Nanobody substitutions against a Syntrophales carrier domain protein, one mutant at a time

The target is a carrier domain-containing protein from Syntrophales (the sequence may be a single domain of it), and the binder is a nanobody (VHH). Residues are numbered sequentially along each chain as shown.

Target sequence: MSATLKKIREILLENFPEIGDLEIGAETRLGRIPGWDSMVAVNLQMFLDEFFHVVVILDLLNEETTLADLAGYIENPGAMARAAAKL

Starting nanobody, the first reference: QVQLQESGGGLVQAGGSLRLSCAASGNLFNVLEMGWYRQAPGKEREFVAGIDIVGTLDYADSVKGRFTISRDNAKNTVYLQMNSLKPEDTAVYYCAVLKLVGRTTRGIYAYWGQGTQVTVSS

Here is the predicted structure of the unmutated complex.
């Protein structure tokens, strides 16, 4: 598990205590977070930005997004931006 | 909002080198990546190289090992050093800035320079 992925997992467990019993890892989808909705997505964006100083675009914070996907966006925001701009 | 001034294009023989520059000015808040794209006649514009806000460099497979992107943050300028040039590198090269737009940061907008011609003769 990469350092980025480990930190994403820590951020999730710290800020969404309802996750408690879930095994979460690289292939876990955000939709598995109990109560996932658009407000949870905005809060997650804020927590990731606070720690990593990378704004993951809200369209990429959806229920199908995996933790591995998030780590990739955070580690290469340029590629994220190109994909979002369809470049 | 963002102005991009490219320079350094021209005609060069195969095996030669060129260095492109792109100076960015204007509203540079929330830039995620600065980079280079190219468009050859009859082809779609393609990504060449980029440098992002966390310092990650990315290259198209066709240019890896031959092209180097770098940035001077004090001047808001990116450079593309192009070595071992081939005729298939012939294209108009465009500088691009990708930035977040809007209050909720949902979208990415690309700003483009006017392009600079690179022609590599055999």
């Amino acid at each position: 598990m990469s350092a980025t992925l480990k930190k994403i997992r820590e951020i999730l467990l710290e800020n969404f205590p309802e996750i408690g019993d879930l095994e979460i890892g690289a292939e876990t989808r955000l939709g598995r977070i109990p109560g996932w909705d658009s407000m949870v997505a905005v809060n997650l964006q804020m927590f990731l930005d606070e720690f990593f100083h990378v704004v993951v675009i809200l369209d990429l914070l959806n229920e199908e997004t995996t933790l591995a996907d998030l780590a990739g966006y955070i580690e290469n925001p340029g590629a994220m931006a190109r994909a979002a701009a369809k470049l | 909002q963002v102005q991009l001034q490219e320079s350094g294009g021209g005609l060069v023989q195969a095996g030669g080198s060129l260095r492109l520059s792109c100076a960015a000015s204007g509203n540079l808040f929330n830039v995620l990546e600065m980079g280079w794209y190219r468009q050859a006649p009859g082809k779609e514009r393609e990504f060449v190289a980029g440098i992002d806000i966390v310092g990650t460099l990315d290259y198209a497979d066709s240019v890896k090992g031959r092209f180097t992107i770098s940035r001077d943050n004090a001047k808001n300028t990116v450079y593309l050093q192009m070595n071992s040039l081939k005729p298939e590198d012939t294209a108009v090269y465009y500088c691009a800035v990708l930035k977040l737009v809007g209050r909720t940061t949902r979208g990415i907008y690309a700003y483009w320079g006017q392009g600079t011609q690179v022609t590599v003769s055999s």

Everything below, structures and effects on binding alike, was computed with a structural model and is likely but untested in the lab.

1. The first mutant combined Glu33Gln/Asp58Trp/Arg106Ile, one substitution in each CDR of the binder. Swapping in all three was predicted to leave a much weaker binder of the target, so the reference stayed as it was. In the reference, Glu33 (CDR1) packed against target Gly78 and Arg82 and formed a salt bridge with Arg82. Asp58 (CDR2) also paired with Arg82, while Arg106 (CDR3) lay against target Leu58 and formed a salt bridge with Asp59. The model could not place the mutant with confidence, so there are no new contacts to compare. A likely contributor is that Gln33 is uncharged and cannot form a salt bridge with Arg82, but the three changes cannot be separated here.

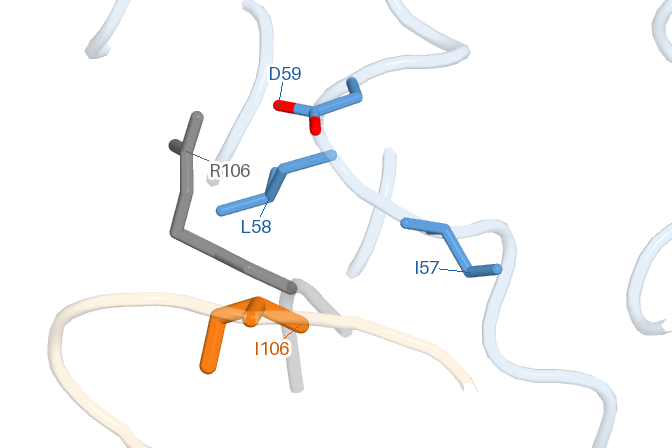
Close-up of Arg106Ile laid onto the earlier design's pose, with the old side chain in gray, the new one in orange and target residues Ile57, Leu58 and Asp59 in blue. Here and below, any dashes link polar atoms that lie close in one sampled model; the description keeps to bonds found in a majority of the models.

2. Next came Leu32Val/Glu33Lys/Thr56Met, two neighbors in CDR1 and one residue in CDR2. Introduced into this binder, the trio was a large predicted setback for binding, and the reference did not change. Leu32 had packed on target Ala81, Glu33 had its salt bridge with Arg82, and Thr56 had hydrogen-bonded to the backbone of target Glu75 while touching Asn76. None of these could be traced in the mutant, which had no reliable pose. Lys33 probably hurt, since it puts a positive charge where the target already presents Arg82. The shares of Leu32Val and Thr56Met remain unknown.

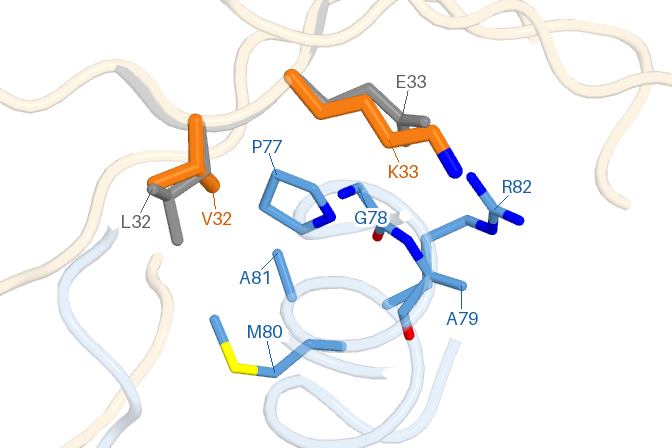
Close-up of Glu33Lys and Leu32Val laid onto the earlier design's pose, with target residues Pro77, Gly78, Ala79, Met80, Ala81 and Arg82.

3. Glu33Thr was made on its own, so its effect can be read directly. Binding to the target under Glu33Thr was predicted to be badly impaired, and the reference was kept. Glu33 had packed on target Gly78 and Arg82 and paired with the arginine's charge. With Thr33, the model lost its confidence in how the two proteins dock. Threonine is shorter and uncharged, so the likely reason is that nothing at this position could answer the positive charge of Arg82.

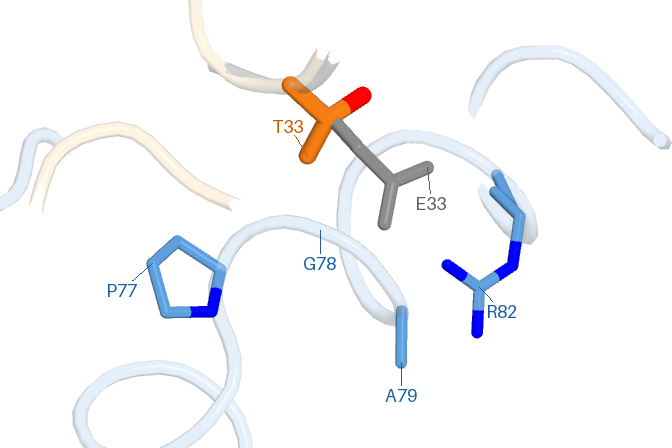
Close-up of Glu33Thr laid onto the earlier design's pose, with target residues Pro77, Gly78, Ala79 and Arg82.

4. Leu100Val/Thr104Gly changed two CDR3 residues. For this double mutant, the interface with the target was predicted to bind better, and both substitutions were carried into a new reference. The contacts say little about why. Val100 packed on target Val55 just as Leu100 had, and residue 104 only grazed target Gln45 and Leu58, both as threonine and as glycine. The pair was not split, so neither change can claim the gain.

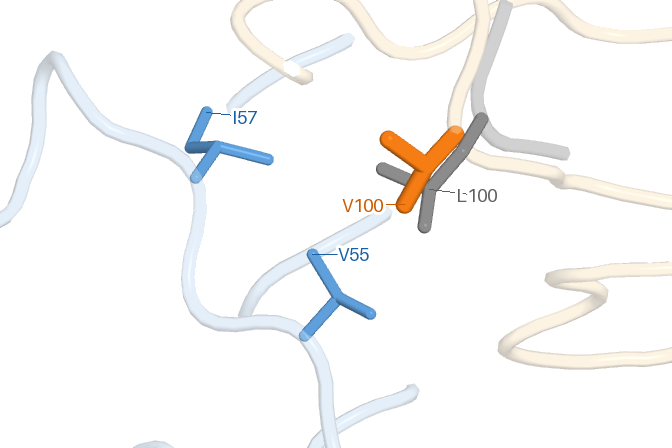
Close-up of Leu100Val, with target residues Val55 and Ile57.

5. Arg106Ile/Ile108Val followed, again in CDR3. Swapping in this pair was predicted to leave a weaker binder of the target, and the reference stayed put. Arg106 had packed on target Leu58 and formed a salt bridge with Asp59, whereas Ile106 made only slight contact with Ile57 and Leu58. Val108 kept all the neighbors of Ile108, namely target Ile57, Ala81, Ala84 and Ala85. The visible loss is therefore at position 106, where an uncharged isoleucine cannot pair with Asp59. That makes it the likelier source of the drop, though this mutant alone does not prove it.

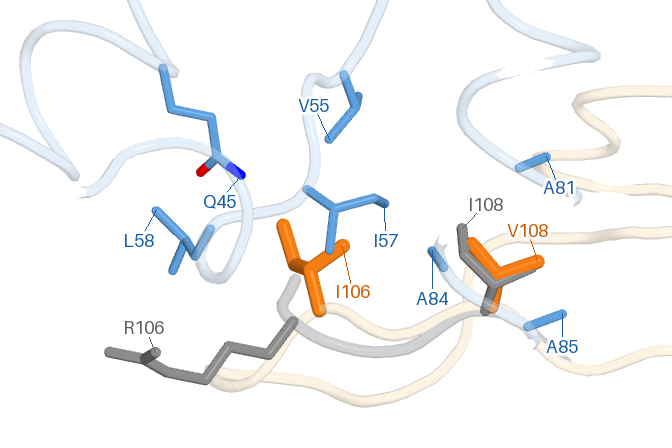
Close-up of Ile108Val and Arg106Ile, with target residues Gln45, Val55, Ile57, Leu58, Ala81, Ala84 and Ala85.

6. Asp52Glu lengthened an acidic side chain in CDR2 by one carbon. Introduced into this binder, it was predicted to be a neutral change for binding, so it was not carried forward. Glu52 did what Asp52 had done, packing on target Pro77 and Gly78 and hydrogen-bonding to the backbone of Gly78. Elsewhere, the backbones of Gly104 and Arg106 gained hydrogen bonds to the target, while Glu33 lost its packing on Arg82, and Ile53 and Val54 lost theirs on Pro77. Those gains and losses may roughly cancel.

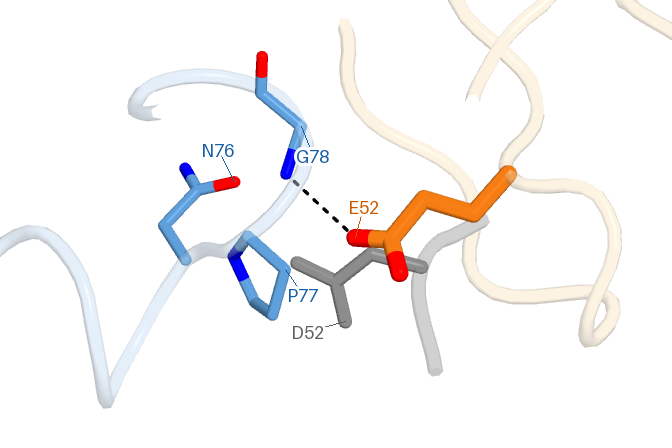
Close-up of Asp52Glu, with target residues Asn76, Pro77 and Gly78.

7. Thr56Asp/Leu98Val paired a CDR2 change with a CDR3 change. Binding to the target under this pair was predicted to be severely impaired, and the reference held. Thr56 had hydrogen-bonded to the backbone of target Glu75, and Leu98 had packed on target Ala81, Arg82 and Leu87. The model gave no trustworthy placement for the mutant. Valine is smaller than leucine and offers less nonpolar surface to those three residues, which may be part of the reason, but the contribution of Asp56 cannot be told apart from it.

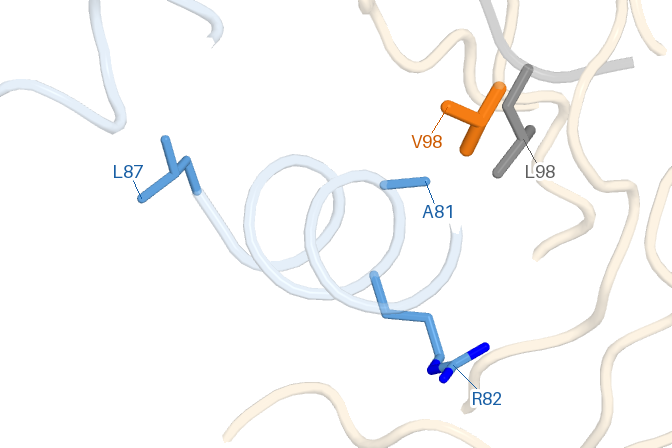
Close-up of Leu98Val, with target residues Ala81, Arg82 and Leu87.

8. Leu32Asp/Ile53Leu/Gly104Arg touched all three CDRs. For this triple mutant, the interface with the target was predicted to bind far worse, so nothing was carried forward. Leu32 had packed on target Ala81, Ile53 had packed on target Pro77, and Gly104 had lain lightly beside Gln45 and Leu58. The docked arrangement was too uncertain to read afterward. Asp32 is a plausible culprit, since a charged side chain is a poor partner for the nonpolar Ala81, but no single change was isolated.

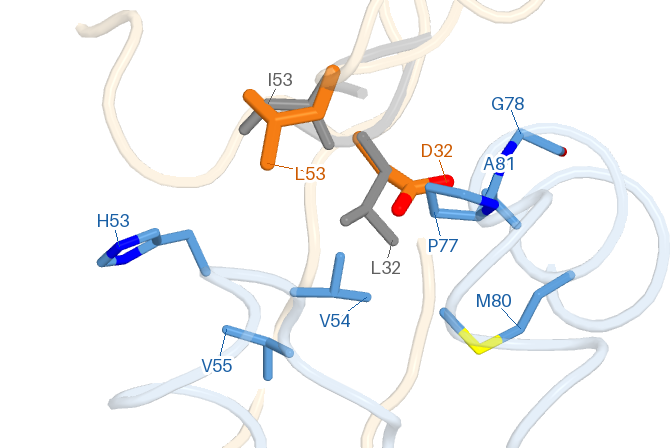
Close-up of Leu32Asp and Ile53Leu laid onto the earlier design's pose, with target residues His53, Val54, Val55, Pro77, Gly78, Met80 and Ala81.

9. Ala110Ile enlarged a small CDR3 residue. Swapping it in was predicted to leave a weaker binder of the target, and the reference kept Ala110. The alanine had only brushed target Leu87, while Ile110 packed on both Ala85 and Leu87. In exchange, binder Leu98 lost its own packing on Leu87. The bulkier side chain probably took space that Leu98 had been using, so a new contact did not amount to a better interface.

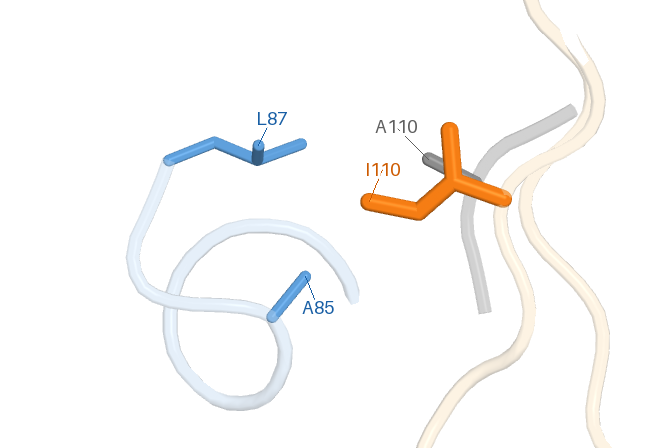
Close-up of Ala110Ile, with target residues Ala85 and Leu87.

10. Glu33Ile returned to CDR1 as a single change. Introduced into this binder, it was a large predicted setback for binding, and Glu33 stayed in the reference. The glutamate's packing on target Gly78 and Arg82, and its salt bridge with Arg82, had no counterpart in the mutant, whose pose was unreliable. Isoleucine has bulk but no charge, which suggests that filling the space is not enough beside Arg82.

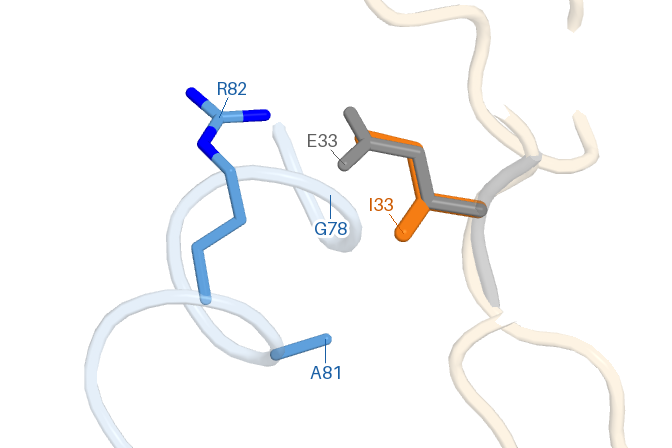
Close-up of Glu33Ile laid onto the earlier design's pose, with target residues Gly78, Ala81 and Arg82.

11. Glu33Leu/Gly104Glu/Arg106Lys joined one CDR1 change to two in CDR3. Binding to the target under this trio was predicted to be severely impaired, and the reference was unchanged. At stake were the Glu33 salt bridge with target Arg82, the light touch of Gly104 on Gln45 and Leu58, and the Arg106 salt bridge with Asp59. The model reached no dependable pose. Leu33, like the other uncharged residues tried there, cannot pair with Arg82, which may account for much of the loss. The effects of Glu104 and Lys106 are hidden behind it.

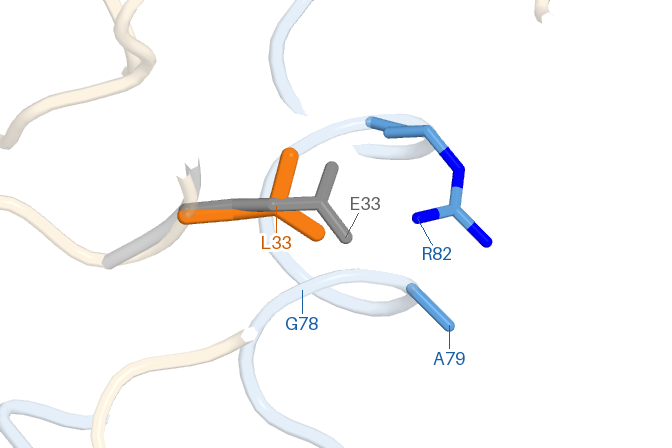
Close-up of Glu33Leu laid onto the earlier design's pose, with target residues Gly78, Ala79 and Arg82.

12. Leu32Lys/Asp58Asn/Arg106Leu again spread changes over the three CDRs. For this mutant, the interface with the target was predicted to bind far worse, and the reference remained. Two of the new residues did find partners: Lys32 packed on target Val55 and Ala81, and Asn58 hydrogen-bonded to Asn76 while packing on Arg82. Leu106, however, made no lasting contact with the target, and binder Leu98 lost its packing on Leu87. An uncharged leucine cannot replace the Arg106 salt bridge with Asp59, a likely part of the loss, though the three changes came together.

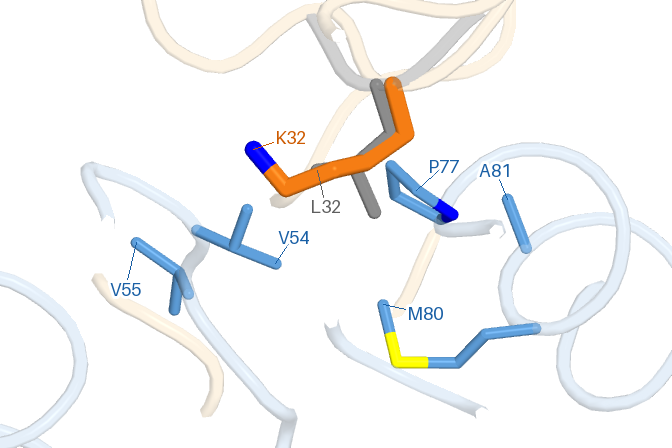
Close-up of Leu32Lys, with target residues Val54, Val55, Pro77, Met80 and Ala81.

13. Thr105Gly removed a side chain from CDR3, beside the Gly104 already in the reference. Swapping it in was predicted to leave a stronger binder of the target, and Gly105 was carried forward. Thr105 had hydrogen-bonded to target Gln45. Gly105 bonded to Gln45 through its backbone and also formed a backbone-to-backbone hydrogen bond with Leu58. Nearby, the Gly104 backbone gained a bond to Gln45, and Arg106 gained packing on Asp59 and a backbone-to-backbone bond with it. With no side chain in the way, this stretch could perhaps lie closer to the target. As a single change, it can be credited with the gain.

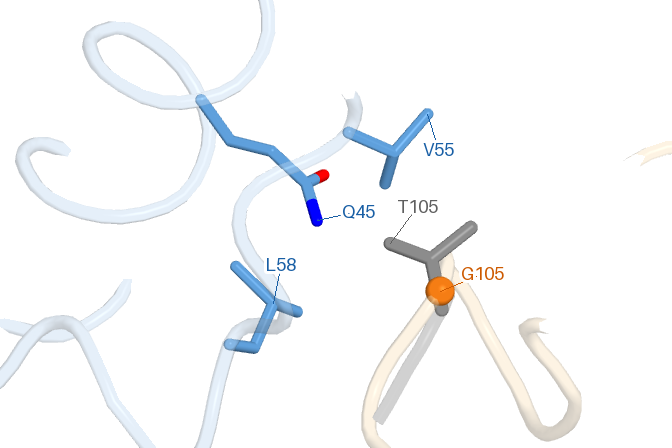
Close-up of Thr105Gly, with target residues Gln45, Val55 and Leu58.

14. Phe29Ser/Ile108Val changed one residue in CDR1 and one in CDR3. Introduced into this binder, the pair was predicted to be a neutral change for binding, and neither was carried forward. Residue 29 had no steady contact with the target in either form. Val108 kept the packing of Ile108 on target Ile57, Ala81, Ala84 and Ala85, so its small loss of size seems to be tolerated. Leu32 gained contact with Met80, while Glu33, Val100 and Arg106 lost packing on Arg82, Val55 and Leu58 respectively.

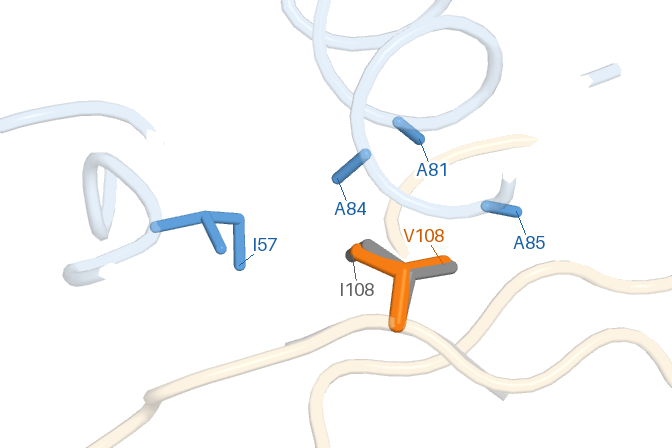
Close-up of Ile108Val, with target residues Ile57, Ala81, Ala84 and Ala85.

15. Ile53Tyr/Asp58Tyr/Ile108Val put two tyrosines in CDR2 and a valine in CDR3. Binding to the target under this trio was predicted to be improved, and all three joined the reference. Tyr53 packed on target Pro77, as Ile53 had. Tyr58 gave up the salt bridge of Asp58 with Arg82 but still packed on that arginine, added Asn76 and Gly78, and hydrogen-bonded to the backbone of Gly78. Val108 kept its four neighbors. Leu98 gained packing on Ala85, and Val100 lost Val55. The broader reach of Tyr58 is the most visible gain and may have outweighed the lost charge pair, but the trio was never split.

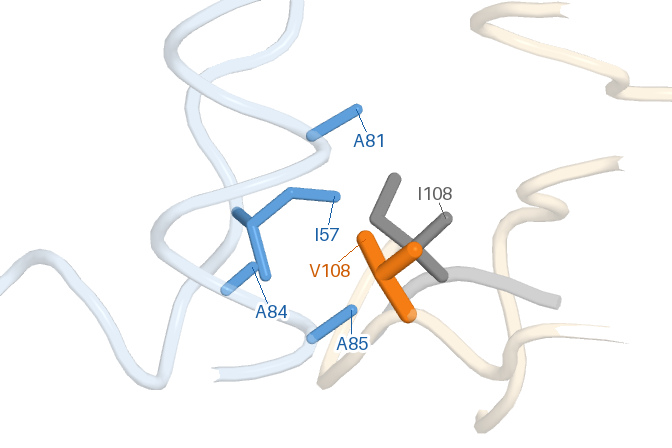
Close-up of Ile108Val, with target residues Ile57, Ala81, Ala84 and Ala85.

16. Leu98Thr/Arg106Lys altered two CDR3 residues. For this mutant, the interface with the target was predicted to bind far worse, so the reference was retained. Leu98 had packed on target Ala81, Arg82, Ala85 and Leu87, but Thr98 merely skimmed Ala81. Lys106 kept the backbone bond with Asp59 and even formed a salt bridge with it, though it lost Leu58. Binder residues Glu33, Tyr37 and Val108 also lost packing, on Arg82, Leu87 and Ala81. The smaller, more polar threonine probably cost nonpolar contact, although Lys106 cannot be cleared.

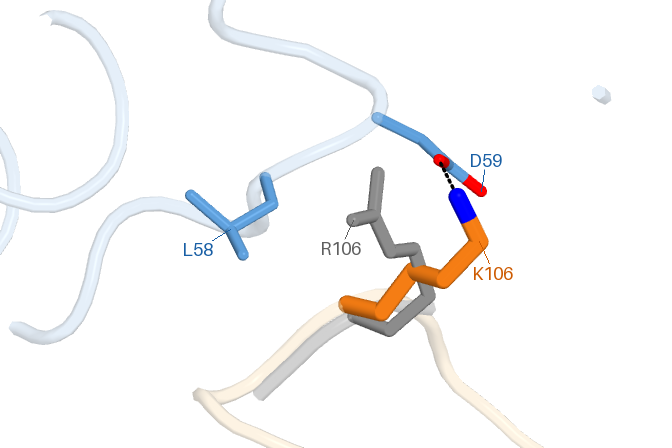
Close-up of Arg106Lys, with target residues Leu58 and Asp59.

17. Arg106Glu/Gly107Asp introduced two acidic residues side by side in CDR3. Swapping them in was predicted to leave a much weaker binder of the target, and the reference stood. Arg106 had packed on target Leu58 and Asp59 and shared a backbone-to-backbone hydrogen bond with Asp59, while Gly107 had lightly touched Ile57 and Asp59. No believable pose emerged for the mutant. Two added negative charges close to Asp59 would be expected to repel it, which fits the size of the drop without dividing the blame.

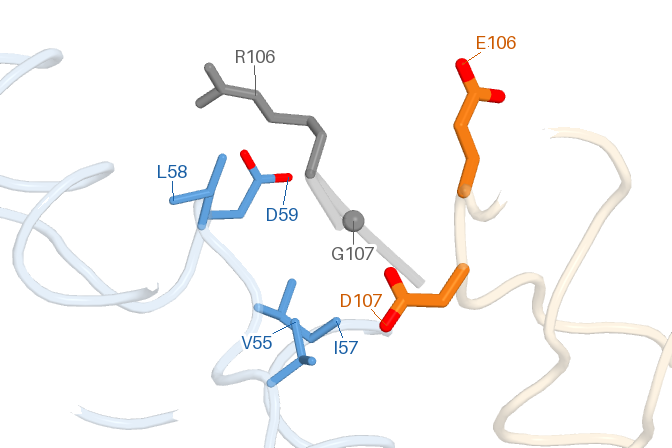
Close-up of Arg106Glu and Gly107Asp laid onto the earlier design's pose, with target residues Val55, Ile57, Leu58 and Asp59.

The reference left standing is the overall best. It carries Ile53Tyr/Asp58Tyr/Leu100Val/Thr104Gly/Thr105Gly/Ile108Val and is predicted to bind far better than the starting nanobody.

Final nanobody: QVQLQESGGGLVQAGGSLRLSCAASGNLFNVLEMGWYRQAPGKEREFVAGIDYVGTLYYADSVKGRFTISRDNAKNTVYLQMNSLKPEDTAVYYCAVLKVVGRGGRGVYAYWGQGTQVTVSS

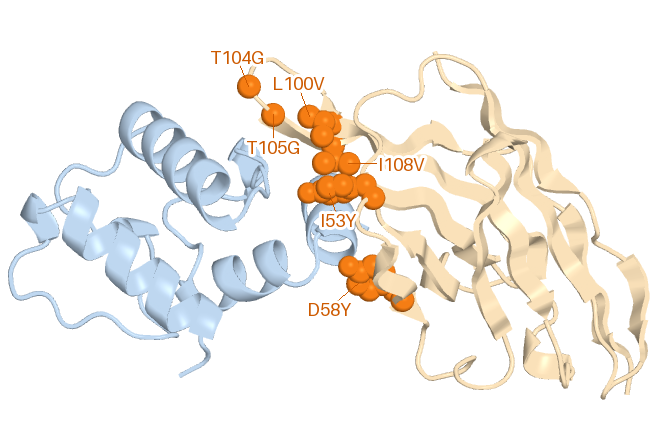
The whole final complex, with the target in pale blue, the binder in pale orange and the side chains that differ from the start as orange spheres.

What does this target want from a binder? The predictions most clearly favor an acidic residue at binder position 33, facing target Arg82. Threonine and isoleucine each failed there alone, and glutamine, lysine and leucine failed in combinations. At position 106, across from target Leu58 and Asp59, they favor arginine. Every mutant that replaced it was predicted to be weaker, including two with lysine, but always alongside other changes.

The nonpolar patch around target Ala81, Ala85 and Leu87 appears to suit leucine at positions 32 and 98. Substitutes at both sites appeared only in losing combinations, so that advice is tentative. Position 108 also faces this patch and seems to accept valine as well as isoleucine. Position 110 is better left small, since isoleucine alone weakened the predicted binding.

Along target Pro77 and Gly78, an acidic residue at position 52 works in either length, and tyrosines at 53 and 58 belong to a favored trio. Tyr58 also shows that a charge pair with Arg82 can be given up at that position, in contrast to position 33. Glycine at 105 is favored on its own evidence, letting the backbone bond to the target. Glycine at 104 arrived together with Val100, and arginine or glutamate at 104 appeared only in losing combinations.

What to avoid, on these predictions, is losing the negative charge at 33, placing acidic residues near target Asp59, and adding bulk at 110.